Client: A proline sits at the heart of this site on the C-terminal region of a transcriptional regulatory protein from Amycolatopsis pretoriensis.

The target: MIDQPGTSVPYAPVPERIQVGGLDLHLDGYRVFASGESLVLSRKEFEILYSLARARGRVCSRKQLQAEVWGDGTHTGSRSLDFHIRSLRVKLGDPGAIVTVRSIGYKIGVAG

The starting nanobody: EVQLVESGGGLVQAGGSLRLSCVASGITISNALMAWYRQPPGNERDWVATILGDTKKYADSVKGRFTVSRDNAKNTLYLQMNSLEPEDTATYYCWDTDRNIWGQGTLVTVSS

The two are predicted to dock like this:
């Protein structure tokens, strides 16, 4: 099993900085900026947002996000993911930055 | 069937006020992350305001002039627009972000 939360086995190399949908994510120090303003995110909020940003607009399934953020074996129900998505949307201001794909998961929004 | 229906748009002179309504049916919006967007003529849809519970967020261009609110008993979302300017001219939409459901929009025209 090579995909576990907190493991040192990364996927493909990711850029130090991701810019997508008006967001500017810095891997070093887990910093996030929206339209130039720094955001204060929880660890889970950052991890969710980073996973979505890495997908660059592709849909991330609920299971994928749960595994990437909470690990395999799903110790947390889907309500915990949805709660963090809602909190994240509020902190981002424009909730269109994250789009719900009904019955599948979430993606970074391109229409926001 | 689930619907969001906006109303309250119209023609208003600069400096005036309007109150938009978004009535939800088939769903309860009291716990929903709701937003207002607007689409100026010939332009893309822009974020205006977001509400979740008591937390409210606004685009910089409308801060201090617009107020989003919700009446849970009427299952209705409101946007109070004061000190209107010609650049506020747009079709205004409400959005249930959790369910990805949009209203049909209501046109606001602000004349100088």
């Amino acid at each position: 099993m090579i995909d576990q939360p907190g493991t040192s086995v990364p996927y493909a190399p990711v850029p130090e900085r991701i810019q997508v949908g008006g967001l500017d994510l810095h891997l070093d120090g887990y910093r996030v900026f929206a339209s130039g303003e720094s955001l204060v995110l929880s660890r889970k909020e950052f991890e969710i947002l980073y996973s979505l940003a890495r997908a660059r607009g592709r849909v991330c399934s609920r299971k994928q996000l749960q595994a990437e953020v909470w690990g395999d074996g799903t110790h947390t129900g889907s309500r915990s993911l949805d709660f963090h998505i809602r909190s994240l949307r509020v902190k981002l201001g424009d909730p269109g930055a994250i789009v719900t794909v009904r019955s599948i998961g979430y993606k970074i929004g391109v229409a926001g | 069937e689930v619907q969001l229906v906006e109303s309250g748009g119209g023609l208003v002179q600069a400096g005036g006020s309007l109150r938009l309504s978004c009535v939800a049916s088939g769903i309860t919006i009291s716990n929903a992350l709701m937003a207002w967007y607007r689409q100026p003529p010939g332009n893309e849809r822009d974020w205006v305001a977001t509400i979740l519970g008591d937390t409210k967020k606004y685009a910089d261009s409308v801060k201090g002039r617009f107020t989003v609110s919700r009446d849970n008993a009427k299952n209705t979302l409101y946007l109070q627009m004061n000190s209107l300017e010609p650049e506020d001219t747009a079709t205004y939409y409400c959005w249930d972000t959790d369910r990805n459901i949009w209203g049909q929009g209501t046109l606001v025209t602000v004349s100088s």

How do they meet?

Consultant: That proline is target P95, surrounded by binder A35, W47, T50, W95 and T97. Binder D98 forms salt bridges with target R86 and R89, while binder L52, T55 and K57 lie against target V90. Numbering runs sequentially along each chain, not by an antibody scheme. All structures and binding outcomes here are computed rather than measured.

Client: Is the effect of A35S+D98G on affinity positive, negative, or null?

Consultant: Strongly negative, by prediction. Binder A35 in CDR1 rests on target P95, and D98 in CDR3 pairs with both target arginines. Serine adds polarity beside the proline and glycine removes the charge, so either could hurt. The design has no reliable pose to examine.

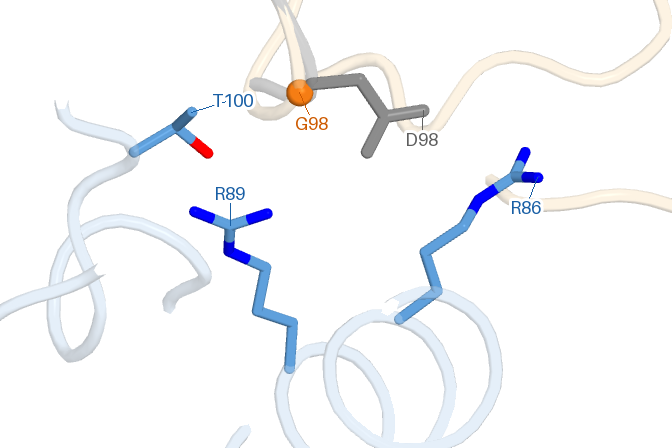
D98G overlaid on the earlier pose, with the old side chain gray, the new residue orange, and target R86, R89 and T100 blue. Only one of the repeated predictions is pictured each time, with dashes for its possible hydrogen bonds; the text counts only contacts that most of the models share.

Client: Quick sanity check on N31D+T97Y: gain, loss, or wash?

Consultant: A predicted loss. Binder N31 makes a backbone hydrogen bond to target R86, and binder T97 makes one to target T100 while touching P95. Tyrosine may be too large there, but the new arrangement is uncertain and N31D could contribute.

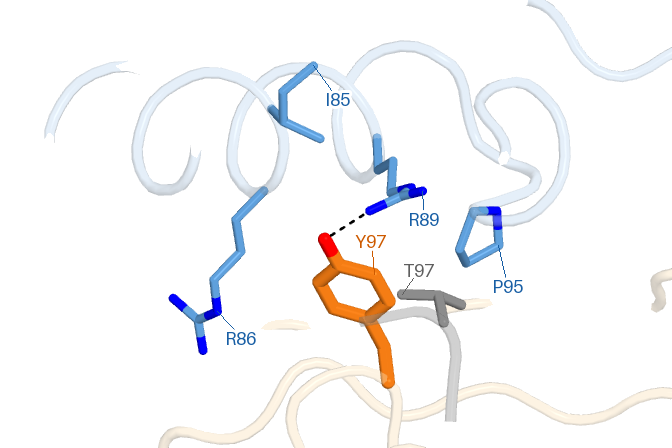
T97Y with target I85, R86, R89 and P95.

Client: Would K57W likely compromise the binder's hold on the target?

Consultant: Yes, it is expected to weaken it severely. In CDR2, K57 lies against target V90 and G93. A rigid indole may not fit where a flexible lysine does, though no trustworthy pose emerges to confirm that.

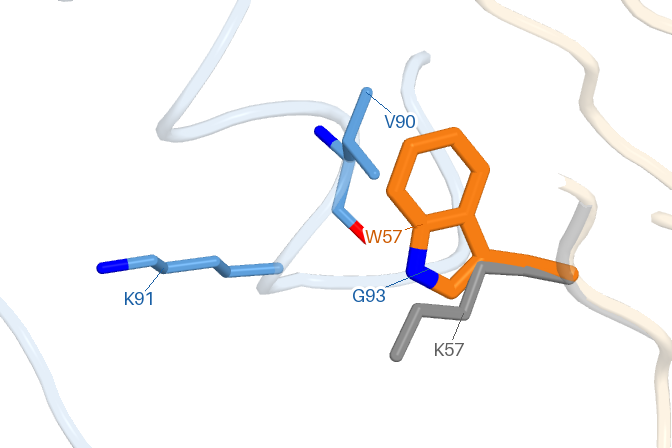
K57W overlaid on the earlier pose, with target V90, K91 and G93.

Client: Does N31Q+K57W bind more tightly than the incumbent, our best design so far?

Consultant: No, far less tightly in the predictions. Its placement is unresolved, so the fate of binder N31's backbone bond to target R86 is unknown. K57W alone already fares badly, and glutamine at 31 does not rescue it.

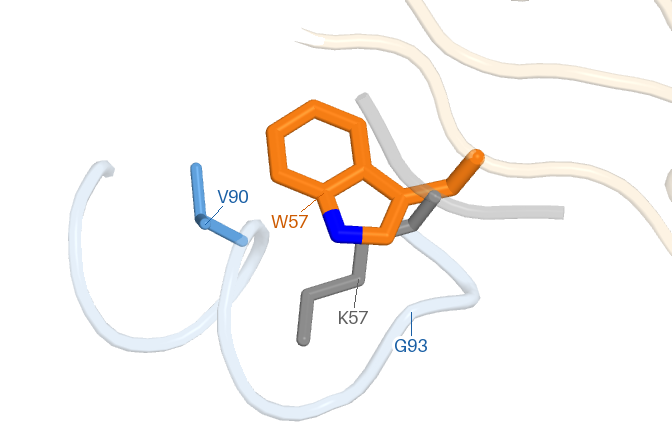
K57W with target V90 and G93.

Client: With T50L+N100G, does the binder become less sticky?

Consultant: Yes, less sticky, as modelled. Binder T50 in CDR2 touches target P95 and hydrogen-bonds to the G93 backbone, which a leucine side chain cannot do. Binder N100 only grazes target V99 and T100, but glycine might loosen CDR3. With no dependable pose, either explanation remains open.

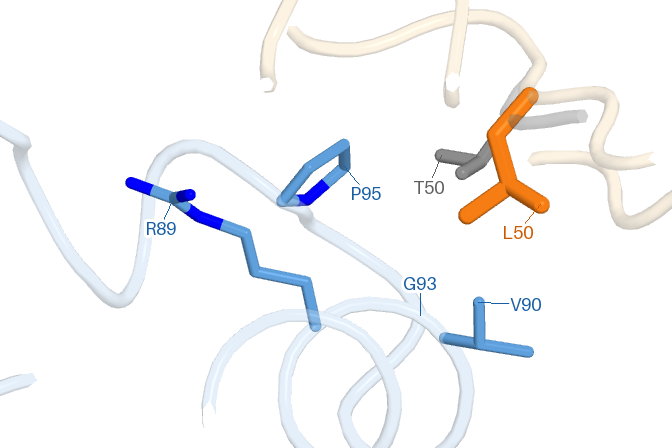
T50L with target R89, V90, G93 and P95.

Client: How does binding shift, if at all, with L33P+L52F?

Consultant: Predicted binding shifts sharply downward, so the starting design remains the incumbent. Binder L33 leans on target R89, and binder L52 on target V90. Proline could distort the CDR1 backbone, and phenylalanine could crowd the target helix, but the new contacts cannot be assigned.

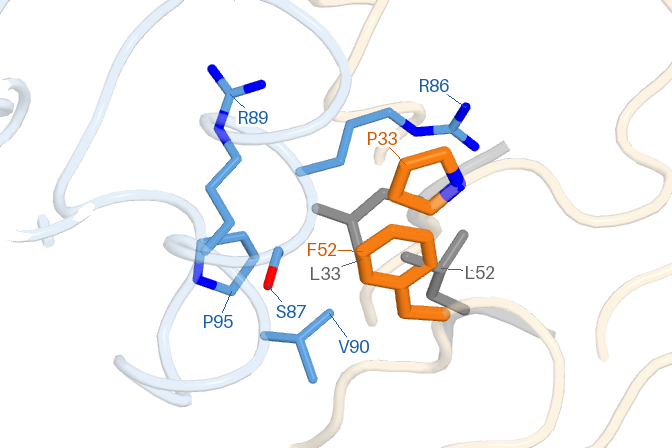
L33P+L52F overlaid on the earlier pose, with target R86, S87, R89, V90 and P95.

Client: Is the effect of T97V positive, negative, or null?

Consultant: Positive, by prediction, and this becomes the incumbent. Valine keeps threonine's branched shape but trades its hydroxyl for a methyl. Binder V97 still touches target P95 and adds R89, although the backbone bond to target T100 goes. A nonpolar group plausibly better suits the proline ring and the arginine's hydrocarbon stem.

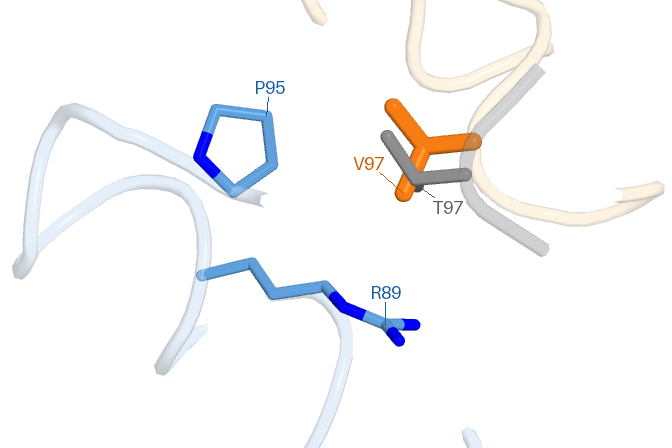
T97V with target R89 and P95.

Client: L33Y+A35L: gain, loss, or wash?

Consultant: A large computed loss. In the incumbent, binder L33 meets target R89 and V90, and binder A35 meets target P95. Both mutations add bulk to CDR1, and no convincing complex results. Overcrowding is a reasonable guess.

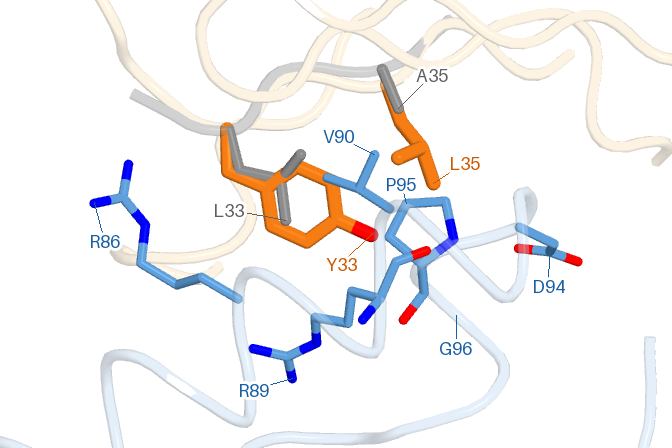
L33Y+A35L overlaid on the earlier pose, with target R86, R89, V90, D94, P95 and G96.

Client: Would W95Y+D98T compromise the hold?

Consultant: Yes, badly, the prediction says. Binder W95 covers target P95 and G96, while binder D98 forms a salt bridge with target R86. Threonine cannot supply that charge, and tyrosine offers a smaller ring. The design finds no clear pose, and the two effects cannot be separated.

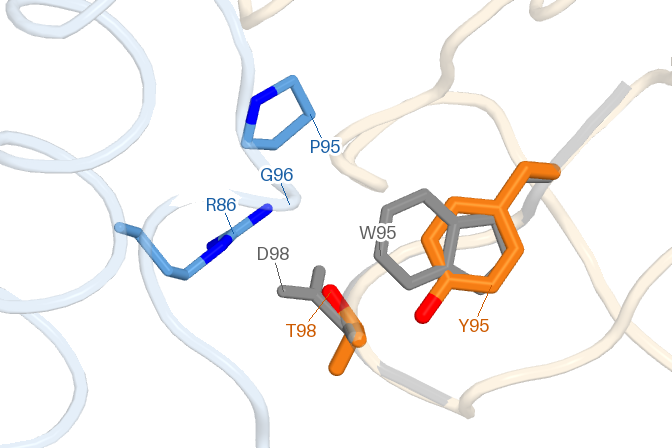
W95Y+D98T overlaid on the earlier pose, with target R86, P95 and G96.

Client: Does A35S alone bind more tightly than the incumbent?

Consultant: No, it is predicted to bind less tightly. Serine touches target P95 just as alanine does, so the contacts do not explain the drop. Perhaps burying a hydroxyl against a nonpolar ring costs hydration without providing a hydrogen bond in return.

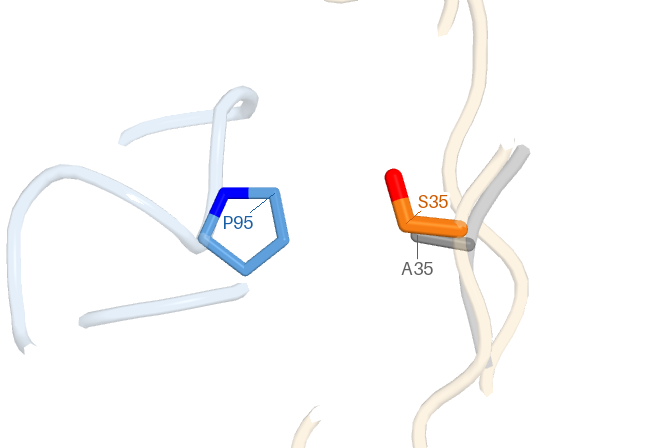
A35S with target P95.

Client: With L33A, does the binder become less sticky?

Consultant: Yes, much less sticky, as modelled. Alanine lacks the reach that lets leucine lie against target R89 and V90, and the binder no longer has a well-defined placement. As the sole mutation, it suggests that this hydrophobic packing matters.

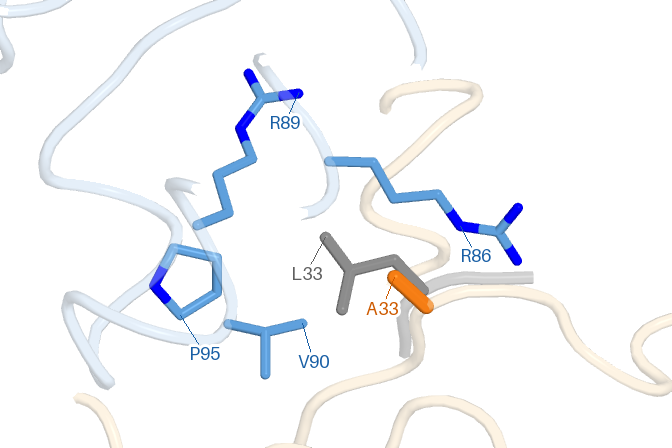
L33A with target R86, R89, V90 and P95.

Client: How does binding shift, if at all, with L33Y+A35I?

Consultant: Steeply downward in the predictions. As with L33Y+A35L, larger side chains replace those facing target R89, V90 and P95, and no credible pose remains. Both designs contain L33Y, so neither shows whether bulk at binder position 35 is harmful by itself.

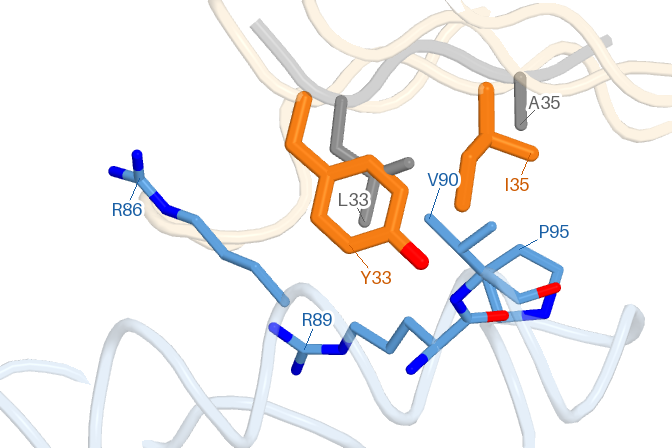
L33Y+A35I with target R86, R89, V90 and P95.

Client: Is the effect of T50H+V97Q positive, negative, or null?

Consultant: The computed effect is strongly negative. Binder T50 and V97 both flank target P95, with the threonine also bonding to target G93's backbone and the valine touching target R89. Larger polar groups may suit this snug patch poorly, though their positions are uncertain.

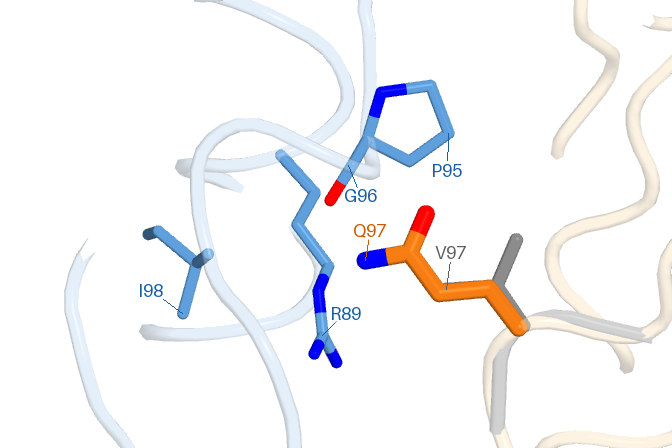
V97Q overlaid on the earlier pose, with target R89, P95, G96 and I98.

Client: Quick check on L52V+W95L: gain, loss, or wash?

Consultant: A predicted gain, and both mutations join T97V in the incumbent. Locally, contact shrinks. Binder V52 only brushes target R86 and V90, where leucine packs, and binder L95 gives up tryptophan's steady contact with target P95 and G96. Binder A35, T55 and K57 also lose their packing against target P95, V90 and G93, respectively.

In exchange, binder D98 regains its salt bridge to target R89, and binder D98 and N100 both add backbone hydrogen bonds with target T100. The smaller side chains may let CDR3 settle differently, but neither mutation can be credited alone.

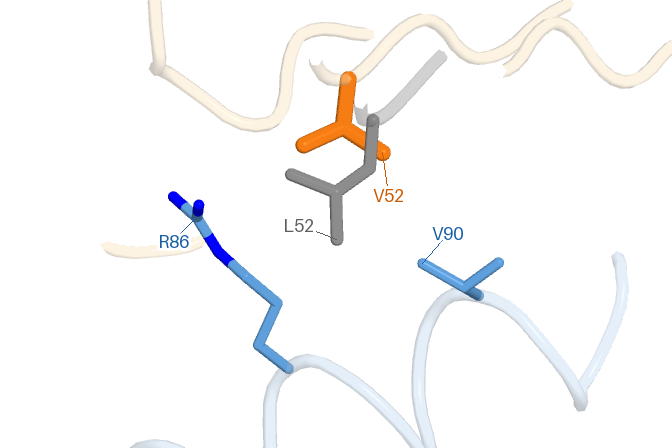
L52V with target R86 and V90.

Client: Would D98E+R99G compromise the hold?

Consultant: Unlikely; the hold is expected to tighten, and both are carried forward. Binder E98 keeps the salt bridge to target R86 and the backbone bond to target T100, but drops the bridge to R89. Binder position 99 skims target R102 before and after, while binder L33 gains contact with target P95. Removing a positive charge near target arginines may help, as may glutamate's reach, but the mutations are not isolated.

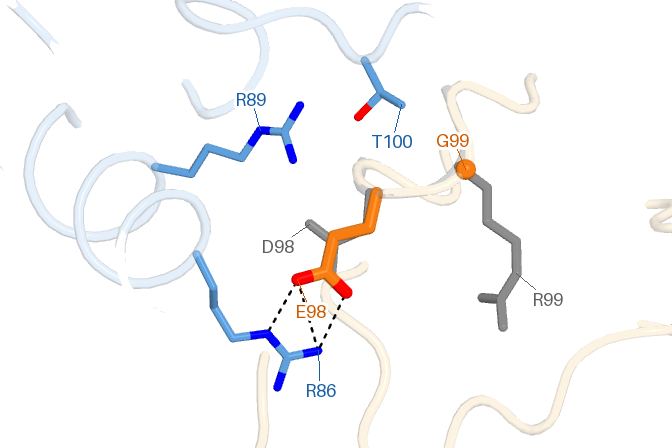
D98E+R99G with target R86, R89 and T100.

Client: Does I29V+A32T bind more tightly than the incumbent?

Consultant: No, about as tightly by prediction, so the incumbent stays. Both CDR1 positions are peripheral before and after: 29 has no lasting target contact, and 32 only grazes target R86.

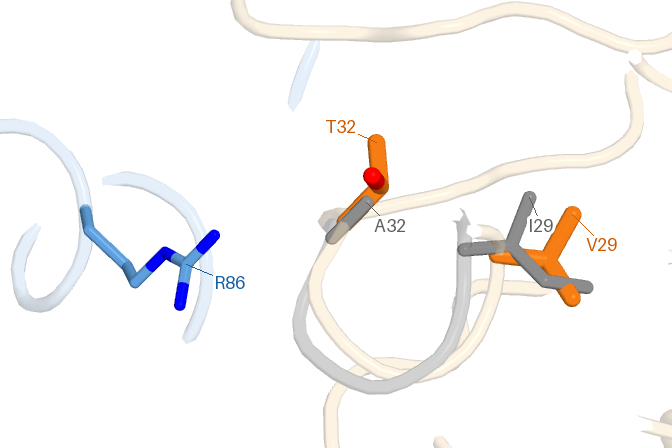
I29V+A32T with target R86.

Client: With V97I+G99P, does the binder become less sticky?

Consultant: Yes, far less sticky, as modelled. The contacts do not explain it: binder I97 still meets target R89 and P95, binder P99 still skims target R102, and binder E98 even adds packing against target R86. Extra bulk or a stiffened CDR3 backbone could introduce strain.

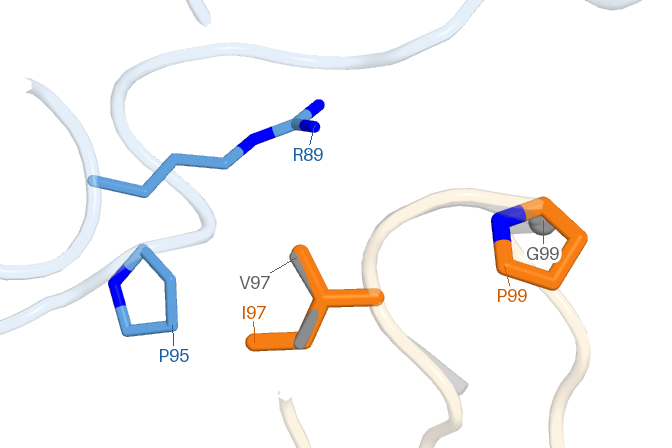
V97I+G99P with target R89 and P95.

Client: Which design comes out best overall?

Consultant: The one carrying L52V+W95L+T97V+D98E+R99G. It is predicted to bind far better than the start, with a confidently modelled interface.

Its sequence: EVQLVESGGGLVQAGGSLRLSCVASGITISNALMAWYRQPPGNERDWVATIVGDTKKYADSVKGRFTVSRDNAKNTLYLQMNSLEPEDTATYYCLDVEGNIWGQGTLVTVSS

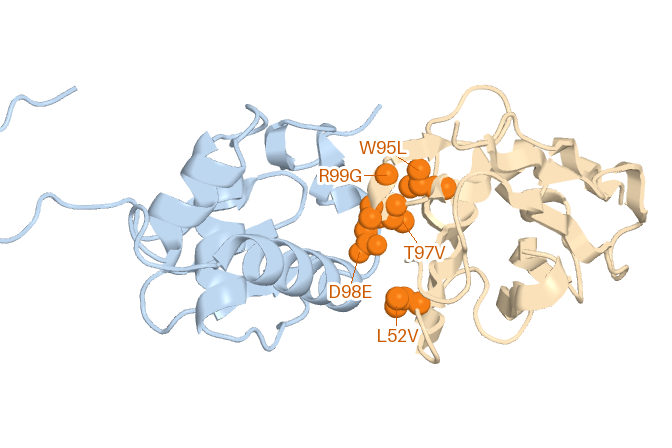
The final complex, with the target pale blue, the binder pale orange and side chains that differ from the start as orange spheres.

Client: What does this target want from a binder?

Consultant: The predictions favor close nonpolar packing around target P95 and R89, supplied by binder L33 and V97, with W47 and T50 also meeting the proline. They favor keeping an acid at binder 98 opposite target R86, along with backbone bonds between CDR3 and target T100. Binder N31 keeps its backbone bond to target R86, and framework Y37 hydrogen-bonds to target D94 and the G96 backbone, though binder Y37 and W47 are never varied.

Smaller aliphatic residues at binder 52 and 95 are favored as a pair, as is glutamate at 98 with glycine at 99. Single mutations argue against alanine at 33, serine at 35 and tryptophan at 57. Paired mutations warn, less decisively, against extra bulk at 33, 35, 50, 52 or 97, proline at 33 or 99, and losing the charge at 98.